The target is a putative pterin-4-alpha-carbinolamine dehydratase from Microlunatus: MPRLLTSEDVAVQLRDLPGWAYADDRLVREVQLATFAAALDLVVAVGGEAEEMNHHPDVDLRYDRVRFALWTHVAGGVTQYDVELAHRISALLP

The starting binder is an antibody Fv: VH: QITLKESGPTLVKPTQTLTLTCTFSGFSKKKSNINASWIRQPPGKALEWLASIDMFDDKDNNPSLKSRLTVTKDTSKNQVVLTMTNMDPVDTATYYCARMILTWDDGFLIDIWGQGTLVTVSS VL: DIQMTQSPSSLSTSVGDRVTITCRASQDISNQLAWYQQKPGKAPKLLIYAASTLQSGVASRFSGSGSGTDFTFTISSLQPEDVATYFCQQYEKFPFTFGQGTKLEIK

Computed backbone of the complex, before any changes:
Amino acid sequence: MPRLLTSEDVAVQLRDLPGWAYADDRLVREVQLATFAAALDLVVAVGGEAEEMNHHPDVDLRYDRVRFALWTHVAGGVTQYDVELAHRISALLP
Amino acid sequence: QITLKESGPTLVKPTQTLTLTCTFSGFSKKKSNINASWIRQPPGKALEWLASIDMFDDKDNNPSLKSRLTVTKDTSKNQVVLTMTNMDPVDTATYYCARMILTWDDGFLIDIWGQGTLVTVSS
Amino acid sequence: DIQMTQSPSSLSTSVGDRVTITCRASQDISNQLAWYQQKPGKAPKLLIYAASTLQSGVASRFSGSGSGTDFTFTISSLQPEDVATYFCQQYEKFPFTFGQGTKLEIK
């Protein structure tokens, strides 16, 4: 079972995740892109990373805005798997 | 397709340390995605889980084997290594490595097994 | 530790027959149960996970059911290539534990 991080652990991890926030036991990131097509391309690219990890974000796509929310279901919160996915998503941002 | 292959000695003497290597092949370039378990099957007996290591080097050992087990990972070589100390004839078994994946609910599932290697412990 | 009790230990039946194998957990494991097929000298192969979910590429004659402590594995119509040992495994928590296996043969 993936290990649940404490809020102190998450705070340490967030130092290296600019633009991400910890809320409601989730890592959250919202991005605005230039166009709907660019937002959709980002979702597809993030989907590729998620499939590679077998660990998937909650995704909310609204026109040129995308919101990612990351958590580990069996742990009931944020684990190293969510932190790693956040880093991979950040690497895909323009 | 991802495949796993166990390698190491097939014969060890009592009290010796067994070292087995599992080599992963056929997957993407993401080296940090290795989650693995070691399992053994003594002749005519049920499978017994030994140890696991995840992509973040979190480790779990079967408590029945206490500190005899060490599992490590070399991501540059796509290898997972099991070390088992103080071998005894009762440890004679086929040793398997296996891949774990996260399920939709983020539990660990063994989805791919290696072919196994028989290790005999005998004078 | 969660003990897995599998029944029967062996089974001999005819091509085309329905095969049923059961697995009982010593405590509630929800649906965290997998079924494997192992042919002699070969690696085990995952058939079913989450008690009833068929692994990609596995023939539809294989199925599973159950939740909690009582689980059933079914081959709807036995084929010659299904001769193997079948075993269940709980993955609800470490240590992972396995049923002792059911050796399936054709009469």
């Amino acid at each position: 079972m993936p290990r649940l991080l404490t809020s102190e652990d998450v705070a340490v991890q967030l130092r290296d995740l600019p633009g991400w926030a910890y809320a409601d036991d989730r890592l959250v990131r919202e991005v605005q892109l230039a166009t709907f097509a660019a937002a959709l391309d980002l979702v597809v690219a993030v989907g590729g990373e998620a499939e590679e990890m077998n660990h998937h974000p909650d995704v909310d796509l609204r026109y040129d805005r995308v919101r990612f929310a990351l958590w580990t279901h069996v742990a009931g919160g944020v684990t190293q798997y969510d932190v790693e996915l956040a880093h991979r998503i950040s690497a895909l941002l323009p | 397709q991802i495949t796993l292959k166990e390698s190491g000695p097939t014969l060890v003497k009592p009290t010796q340390t067994l070292t087995l290597t599992c080599t992963f092949s056929g997957f993407s370039k993401k080296k940090s995605n290795i989650n693995a378990s070691w399992i053994r099957q003594p002749p005519g007996k049920a499978l017994e889980w030994l140890a696991s290591i995840d992509m973040f080097d979190d480790k779990d050992n079967n408590p029945s084997l206490k500190s005899r087990l060490t599992v490590t990972k070399d991501t540059s070589k796509n290898q997972v290594v099991l070390t088992m100390t103080n071998m005894d004839p009762v440890d004679t078994a086929t040793y398997y490595c296996a891949r774990m994946i996260l399920t939709w609910d983020d539990g660990f599932l063994i989805d791919i097994w290696g072919q196994g290697t028989l290790v005999t412990v005998s004078s | 530790d969660i003990q897995m009790t599998q029944s029967p230990s062996s089974l001999s039946t005819s091509v085309g027959d329905r095969v049923t194998i059961t697995c009982r957990a010593s405590q509630d494991i929800s649906n965290q149960l997998a079924w494997y097929q192992q042919k002699p000298g070969k690696a085990p192969k995952l058939l079913i996970y989450a008690a009833s979910t068929l692994q990609s590429g596995v023939a539809s004659r294989f199925s599973g059911s159950g939740s909690g402590t009582d689980f059933t594995f079914t081959i709807s119509s036995l084929q010659p290539e299904d001769v193997a040992t079948y075993f269940c495994q709980q993955y609800e928590k470490f240590p992972f534990t396995f049923g002792q296996g059911t050796k399936l043969e054709i009469k």

The site combines acidic helical residues (E49, E52, E84) and R88 with Y81, H73, V74, the N54–H55 loop and the N-terminal M1, P2 and R3. Binder residues are marked heavy or light and numbered sequentially along each chain; unmarked residues are the target's. All structures and outcomes here are computed predictions, not measurements. Each variant is built on the incumbent, the best design so far, and compared with it.

Q: Heavy N35 hydrogen-bonds to Y81, while heavy W104 in CDR-H3 has no stable contact. What do heavy N35->Q and heavy W104->G do together?

A: The variant ranks higher and becomes the incumbent. Heavy Q35 keeps the bond and also packs against Y81, while heavy G104 forms backbone hydrogen bonds with H73 and V74. Glutamine's reach and glycine's flexibility could each help, apparently outweighing losses such as heavy D60's salt bridge to R3.

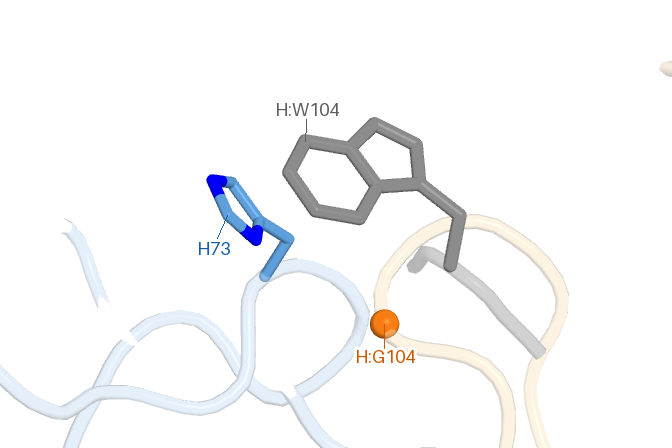
Heavy W104->G near H73, with old side chains gray, new ones orange and target residues blue. These views use one predicted model apiece and draw its polar contacts as dashes; a bond that most other predictions lack is treated as absent in the text.

Q: Heavy N33 in CDR-H1 hydrogen-bonds to R88 and the E52 backbone. What follows from adding a charge with heavy N33->D?

A: It ranks about level, so the incumbent stays. Salt bridges form from the aspartate to R88 and from heavy K29 to E52. Aspartate cannot donate the backbone hydrogen bond, however, which may cancel the gain.

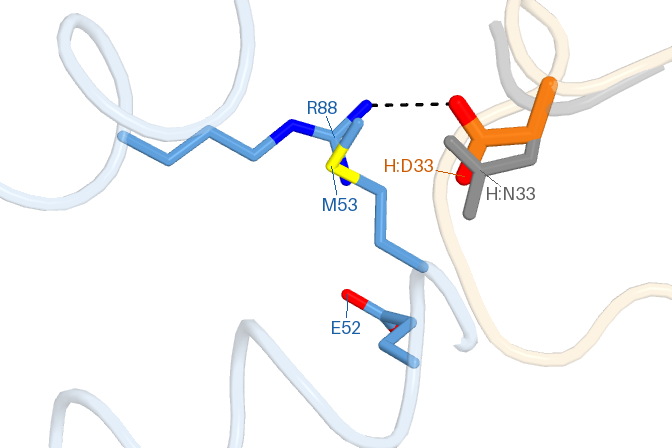
Heavy N33->D with E52, M53 and R88.

Q: Heavy F56 in CDR-H2 lies against Q80, Y81 and E84, and heavy F108 against M1, P2 and Y81. How does heavy F56->Y with heavy F108->M fare?

A: It scores far below the incumbent, and no reliable complex emerges. Both mutations alter rings that meet Y81, so either could disturb the packing there.

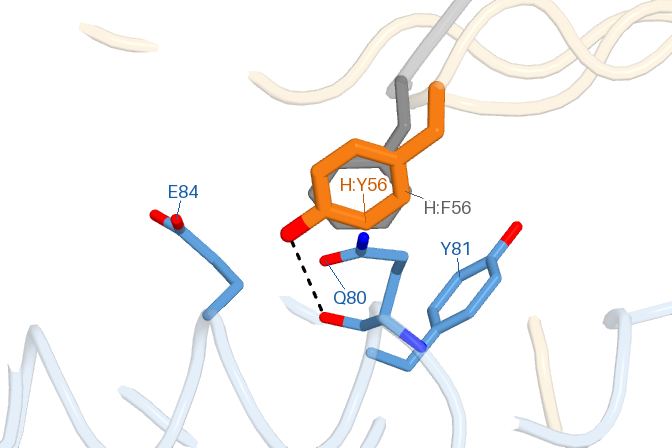
Heavy F56->Y with Q80, Y81 and E84.

Q: Heavy K30 forms a salt bridge with E49, contacts E52 and sits near the similarly charged R88. Does heavy K30->R matter?

A: The ranking is essentially unchanged, and lysine stays. Arginine reproduces the contacts, including the proximity to R88, suggesting that either long, positive side chain serves.

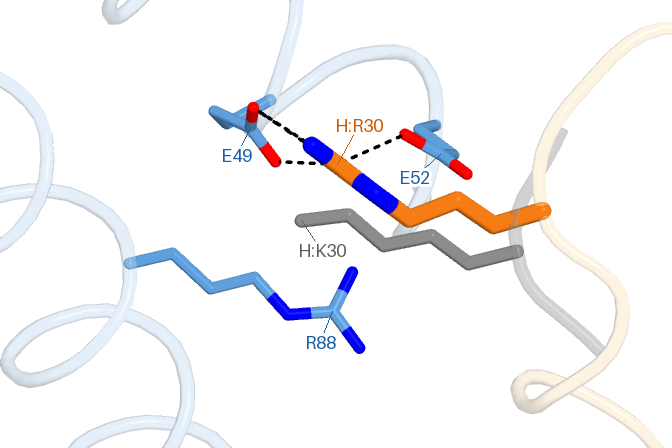
Heavy K30->R among E49, E52 and R88.

Q: Heavy F56 covers Q80, Y81 and E84, while heavy T103 only grazes N54 and V74. What about heavy F56->W with heavy T103->S?

A: The pair is computed to be strongly unfavorable, and the binder cannot be placed with confidence. Tryptophan may be too bulky for this patch, though the serine's effect cannot be separated out.

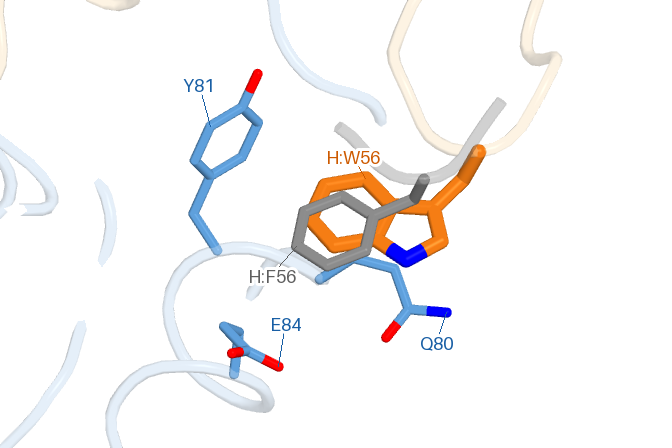
Heavy F56->W beside Q80, Y81 and E84.

Q: What if heavy F56->N alone replaces that ring on Q80, Y81 and E84 with an amide?

A: It ranks far lower, with no dependable binding mode. This time the position is isolated: a small polar amide probably cannot replace the broad nonpolar face of phenylalanine.

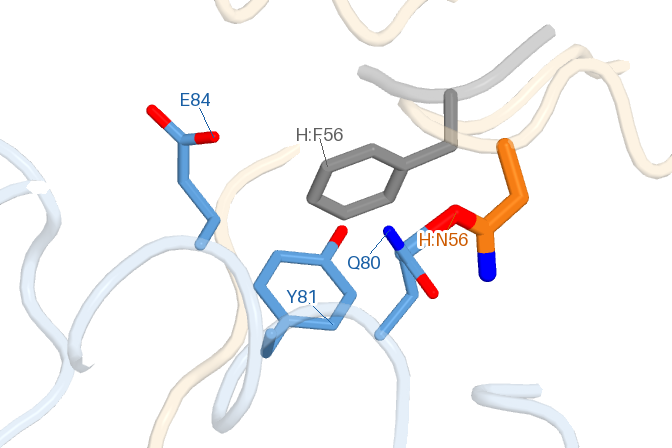
Heavy F56->N beside Q80, Y81 and E84.

Q: Heavy Q35 bonds to and packs against Y81, and heavy G104 pairs with the backbone of H73 and V74. Where do heavy Q35->N and heavy G104->L lead?

A: The variant scores below the incumbent. Asparagine keeps the bond but loses the packing, and leucine merely brushes H56 and H73. Some contacts return elsewhere, but seemingly do not make up for the lost packing and backbone pairing.

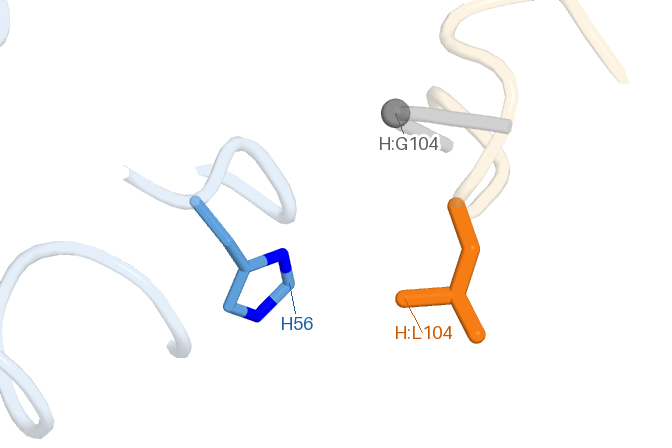
Heavy G104->L near the target's H56.

Q: Heavy I101 lightly touches N54, and heavy F56 rests on Q80, Y81 and E84. What comes of heavy F56->T with heavy I101->R?

A: They are expected to reduce affinity. Threonine retains Q80 and Y81 but misses E84, arginine finds no lasting partner, and heavy G104 loses its bond to V74. Threonine's shorter reach is one plausible cause.

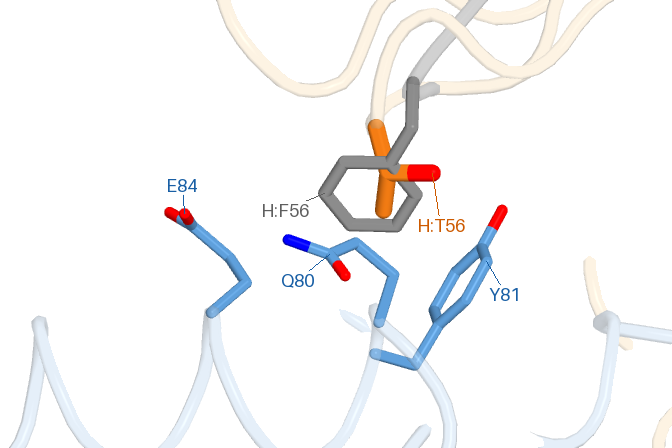
Heavy F56->T with Q80, Y81 and E84.

Q: Heavy G107 hardly meets V74, and light E92 in CDR-L3 has no steady contact. How do heavy G107->Y and light E92->L compare?

A: They are computed to be favorable, and both are carried forward. Tyrosine packs against V74, heavy L102 and heavy D106 regain contact with H55, and the backbone bond to V74 passes from heavy G104 to heavy D105. Covering the nonpolar valine is a likely benefit, although light L92, still without a stable contact, could contribute indirectly.

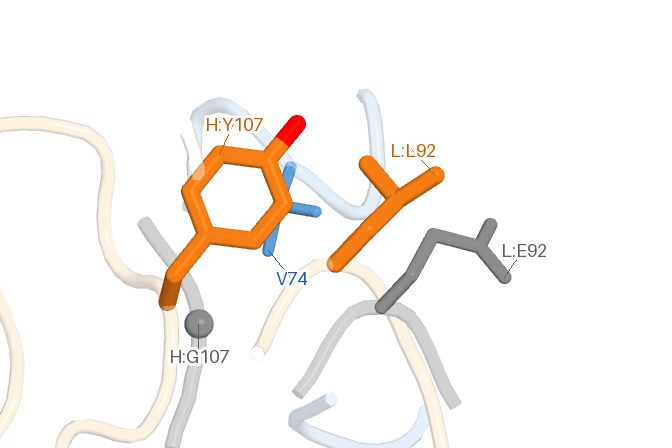
Heavy G107->Y and light E92->L, with V74.

Q: Heavy D54 skims Y81, while heavy L102 nestles against N54, H55 and Y81. What happens with heavy D54->R and heavy L102->V?

A: The variant ranks far lower. The binder shifts, with arginine forming a salt bridge to E30 and valine meeting the target's Q32. These new contacts appear a poor trade for those lost at Y81, V74 and H55.

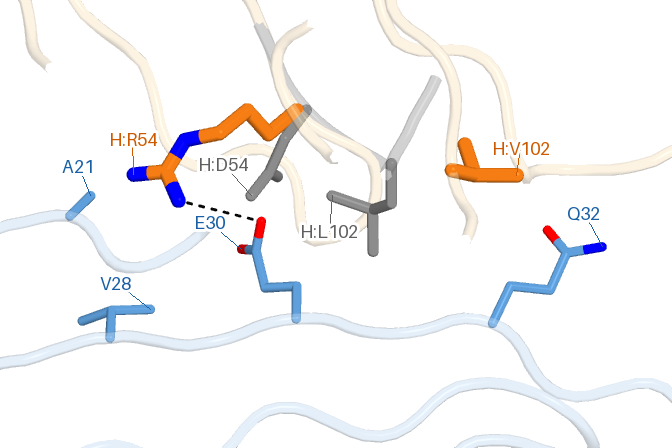
Heavy L102->V and heavy D54->R, with A21, V28, E30 and Q32.

Q: Does the same surface of N54, H55 and Y81 distinguish leucine from its isomer in heavy L102->I?

A: It does, and the variant scores below the incumbent. Isoleucine keeps Y81 and bonds to N54 through its backbone, but packing on N54 and H55 goes, as does heavy D105's bond to V74. Branching nearer the backbone probably fits less well.

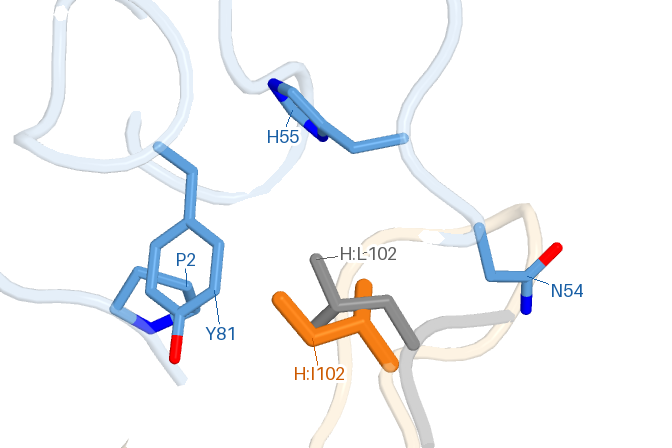
Heavy L102->I among P2, N54, H55 and Y81.

Q: Heavy K31 just reaches E52, and heavy F56 spans Q80, Y81 and E84. What does pairing heavy K31->H with heavy F56->T give?

A: The combination is computed to be unfavorable. Histidine gains a hydrogen bond to E49, but threonine again misses E84, and CDR-H3 loses bonds to H73 and V74. Both threonine variants fall behind, which suggests the missing ring is responsible.

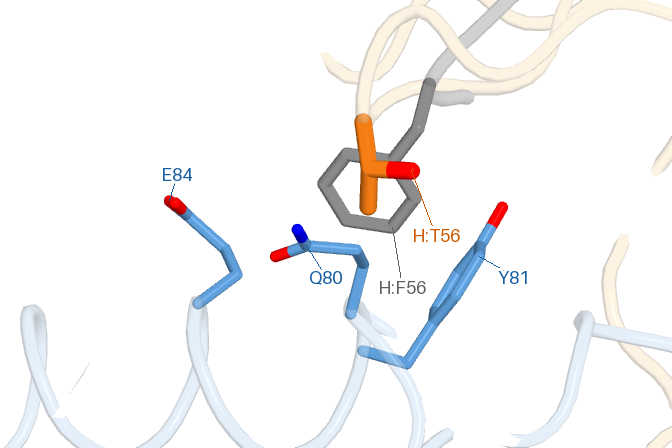
Heavy F56->T against Q80, Y81 and E84.

Q: Heavy K29 in CDR-H1 leans on E52. What is the effect of heavy K29->L?

A: It is expected to reduce affinity sharply, and no convincing pose is found. Lysine may supply useful charge beside this acidic helix or support the loop's shape; its modest contact alone does not explain so large a drop.

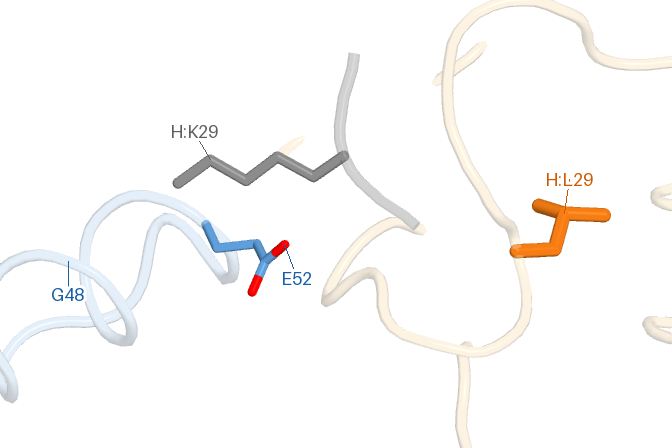
Heavy K29->L laid onto the incumbent's pose, with G48 and E52.

Q: Light Q32 in CDR-L1 makes no persistent contact with the target. Does light Q32->E change anything?

A: It is expected to enhance affinity, and the variant becomes the incumbent. The glutamate has no persistent partner either, so the contacts leave this gain unexplained.

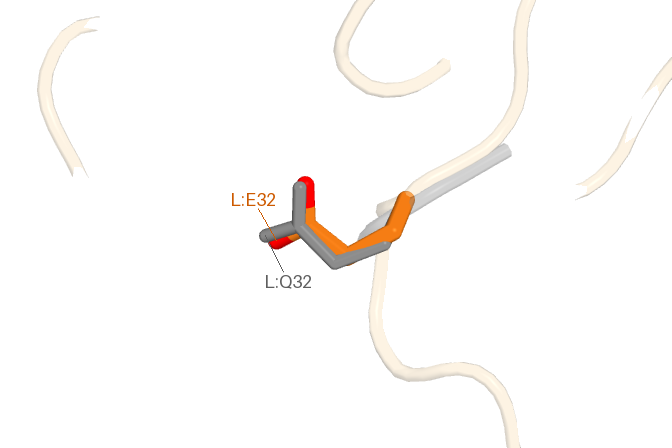
Light Q32->E, with no target residue close enough to draw.

Q: Heavy N33 bonds to R88 and the E52 backbone, and light F94 brushes M1. How do heavy N33->V and light F94->W fare?

A: They score about even with the incumbent and are not kept. Valine loses the bonds and only skirts E52 and M53, tryptophan still just brushes M1, and heavy M55 gains packing on E84. The bonds may be dispensable, or their loss compensated.

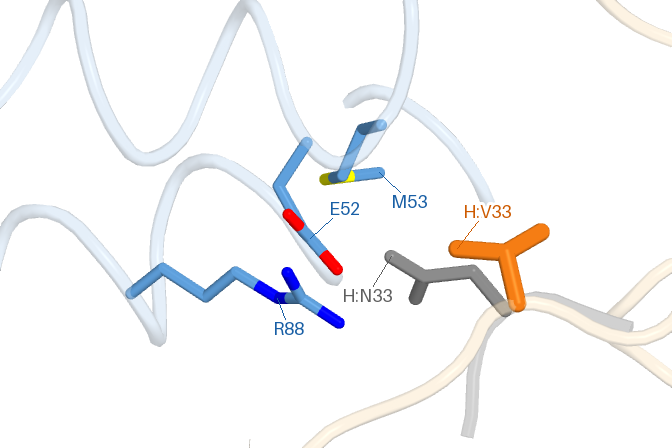
Heavy N33->V with E52, M53 and R88.

Q: With light E32 in place, heavy L102 sits against H55 and Y81. What does heavy L102->I do in this background?

A: It ranks far lower. Isoleucine again exchanges H55 packing for a backbone bond to N54, while heavy D105 loses V74 and heavy I101 loses its packing on N54. The repeated pattern suggests that leucine's shape helps seat the whole loop.

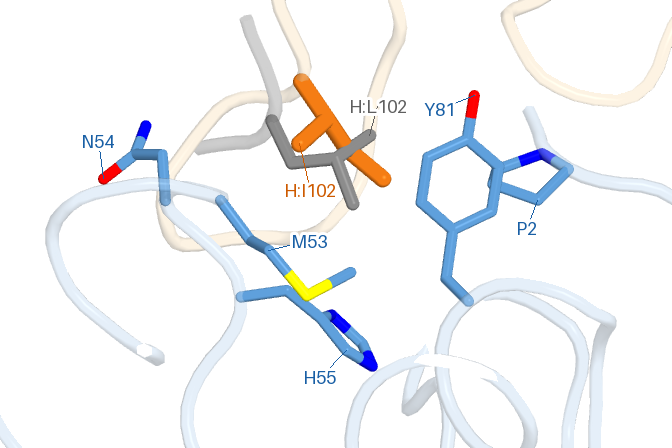
Heavy L102->I among P2, M53, N54, H55 and Y81.

Q: Heavy D54 in CDR-H2 makes only glancing contact with Y81. What does heavy D54->R do by itself?

A: It is computed to be highly unfavorable, leaving no trustworthy pose. A long side chain of opposite charge might crowd Y81 or be repelled by R3.

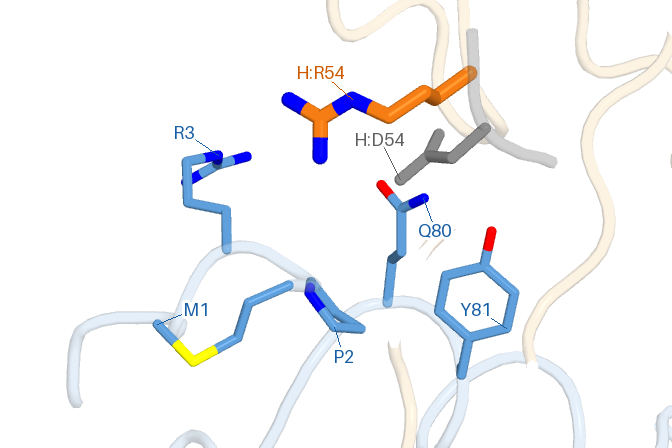
Heavy D54->R with M1, P2, R3, Q80 and Y81.

Q: Heavy I101 rests on N54, and heavy L102 on H55 and Y81. What results from heavy I101->M with heavy L102->P?

A: The variant scores far below the incumbent. Methionine scarcely reaches N54, while proline packs and bonds there, leaving H55 and Y81. Heavy Y107 picks up P2 and H55, but heavy D105 and heavy D106 lose their bonds to V74 and H55. Proline's rigid backbone may reshape the loop, though methionine could share the blame.

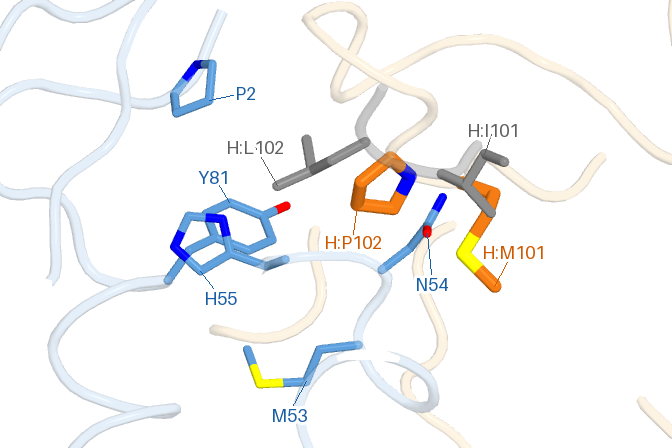
Heavy L102->P and heavy I101->M, with P2, M53, N54, H55 and Y81.

The best design overall carries heavy N35->Q, heavy W104->G, heavy G107->Y, light Q32->E and light E92->L. It ranks far higher than the start, with moderate confidence in its predicted interface.

Its sequence is: VH: QITLKESGPTLVKPTQTLTLTCTFSGFSKKKSNIQASWIRQPPGKALEWLASIDMFDDKDNNPSLKSRLTVTKDTSKNQVVLTMTNMDPVDTATYYCARMILTGDDYFLIDIWGQGTLVTVSS VL: DIQMTQSPSSLSTSVGDRVTITCRASQDISNELAWYQQKPGKAPKLLIYAASTLQSGVASRFSGSGSGTDFTFTISSLQPEDVATYFCQQYLKFPFTFGQGTKLEIK

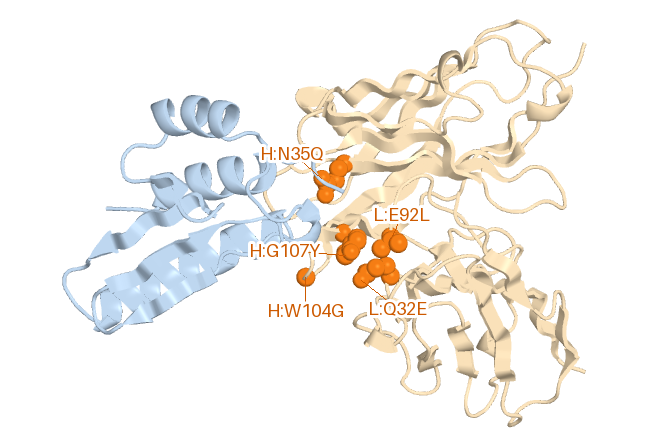
The final complex, with the target pale blue, the binder pale orange and side chains that differ from the start as orange spheres.

The predictions favor a binder that surrounds Y81 with heavy Q35, heavy M55, heavy F56, heavy L102 and heavy F108. The clearest preferences are phenylalanine at heavy 56, reaching from Q80 to E84, and leucine at heavy 102, spanning H55 and Y81. Along H73 and V74, they favor hydrogen bonds from heavy D105 and heavy D106, with glycine at heavy 104 and tyrosine at heavy 107, although those two residues, like heavy Q35, arrive only in paired mutations.

At the rim, heavy D58 pairs with R3, lysine is preferred to leucine at heavy 29, and either lysine or arginine at heavy 30 meets E49. Heavy 33 appears tolerant, and light E32 is favored without a direct contact. The predictions argue against replacing heavy F56, putting a beta-branched residue or proline at heavy 102, or placing arginine at heavy 54.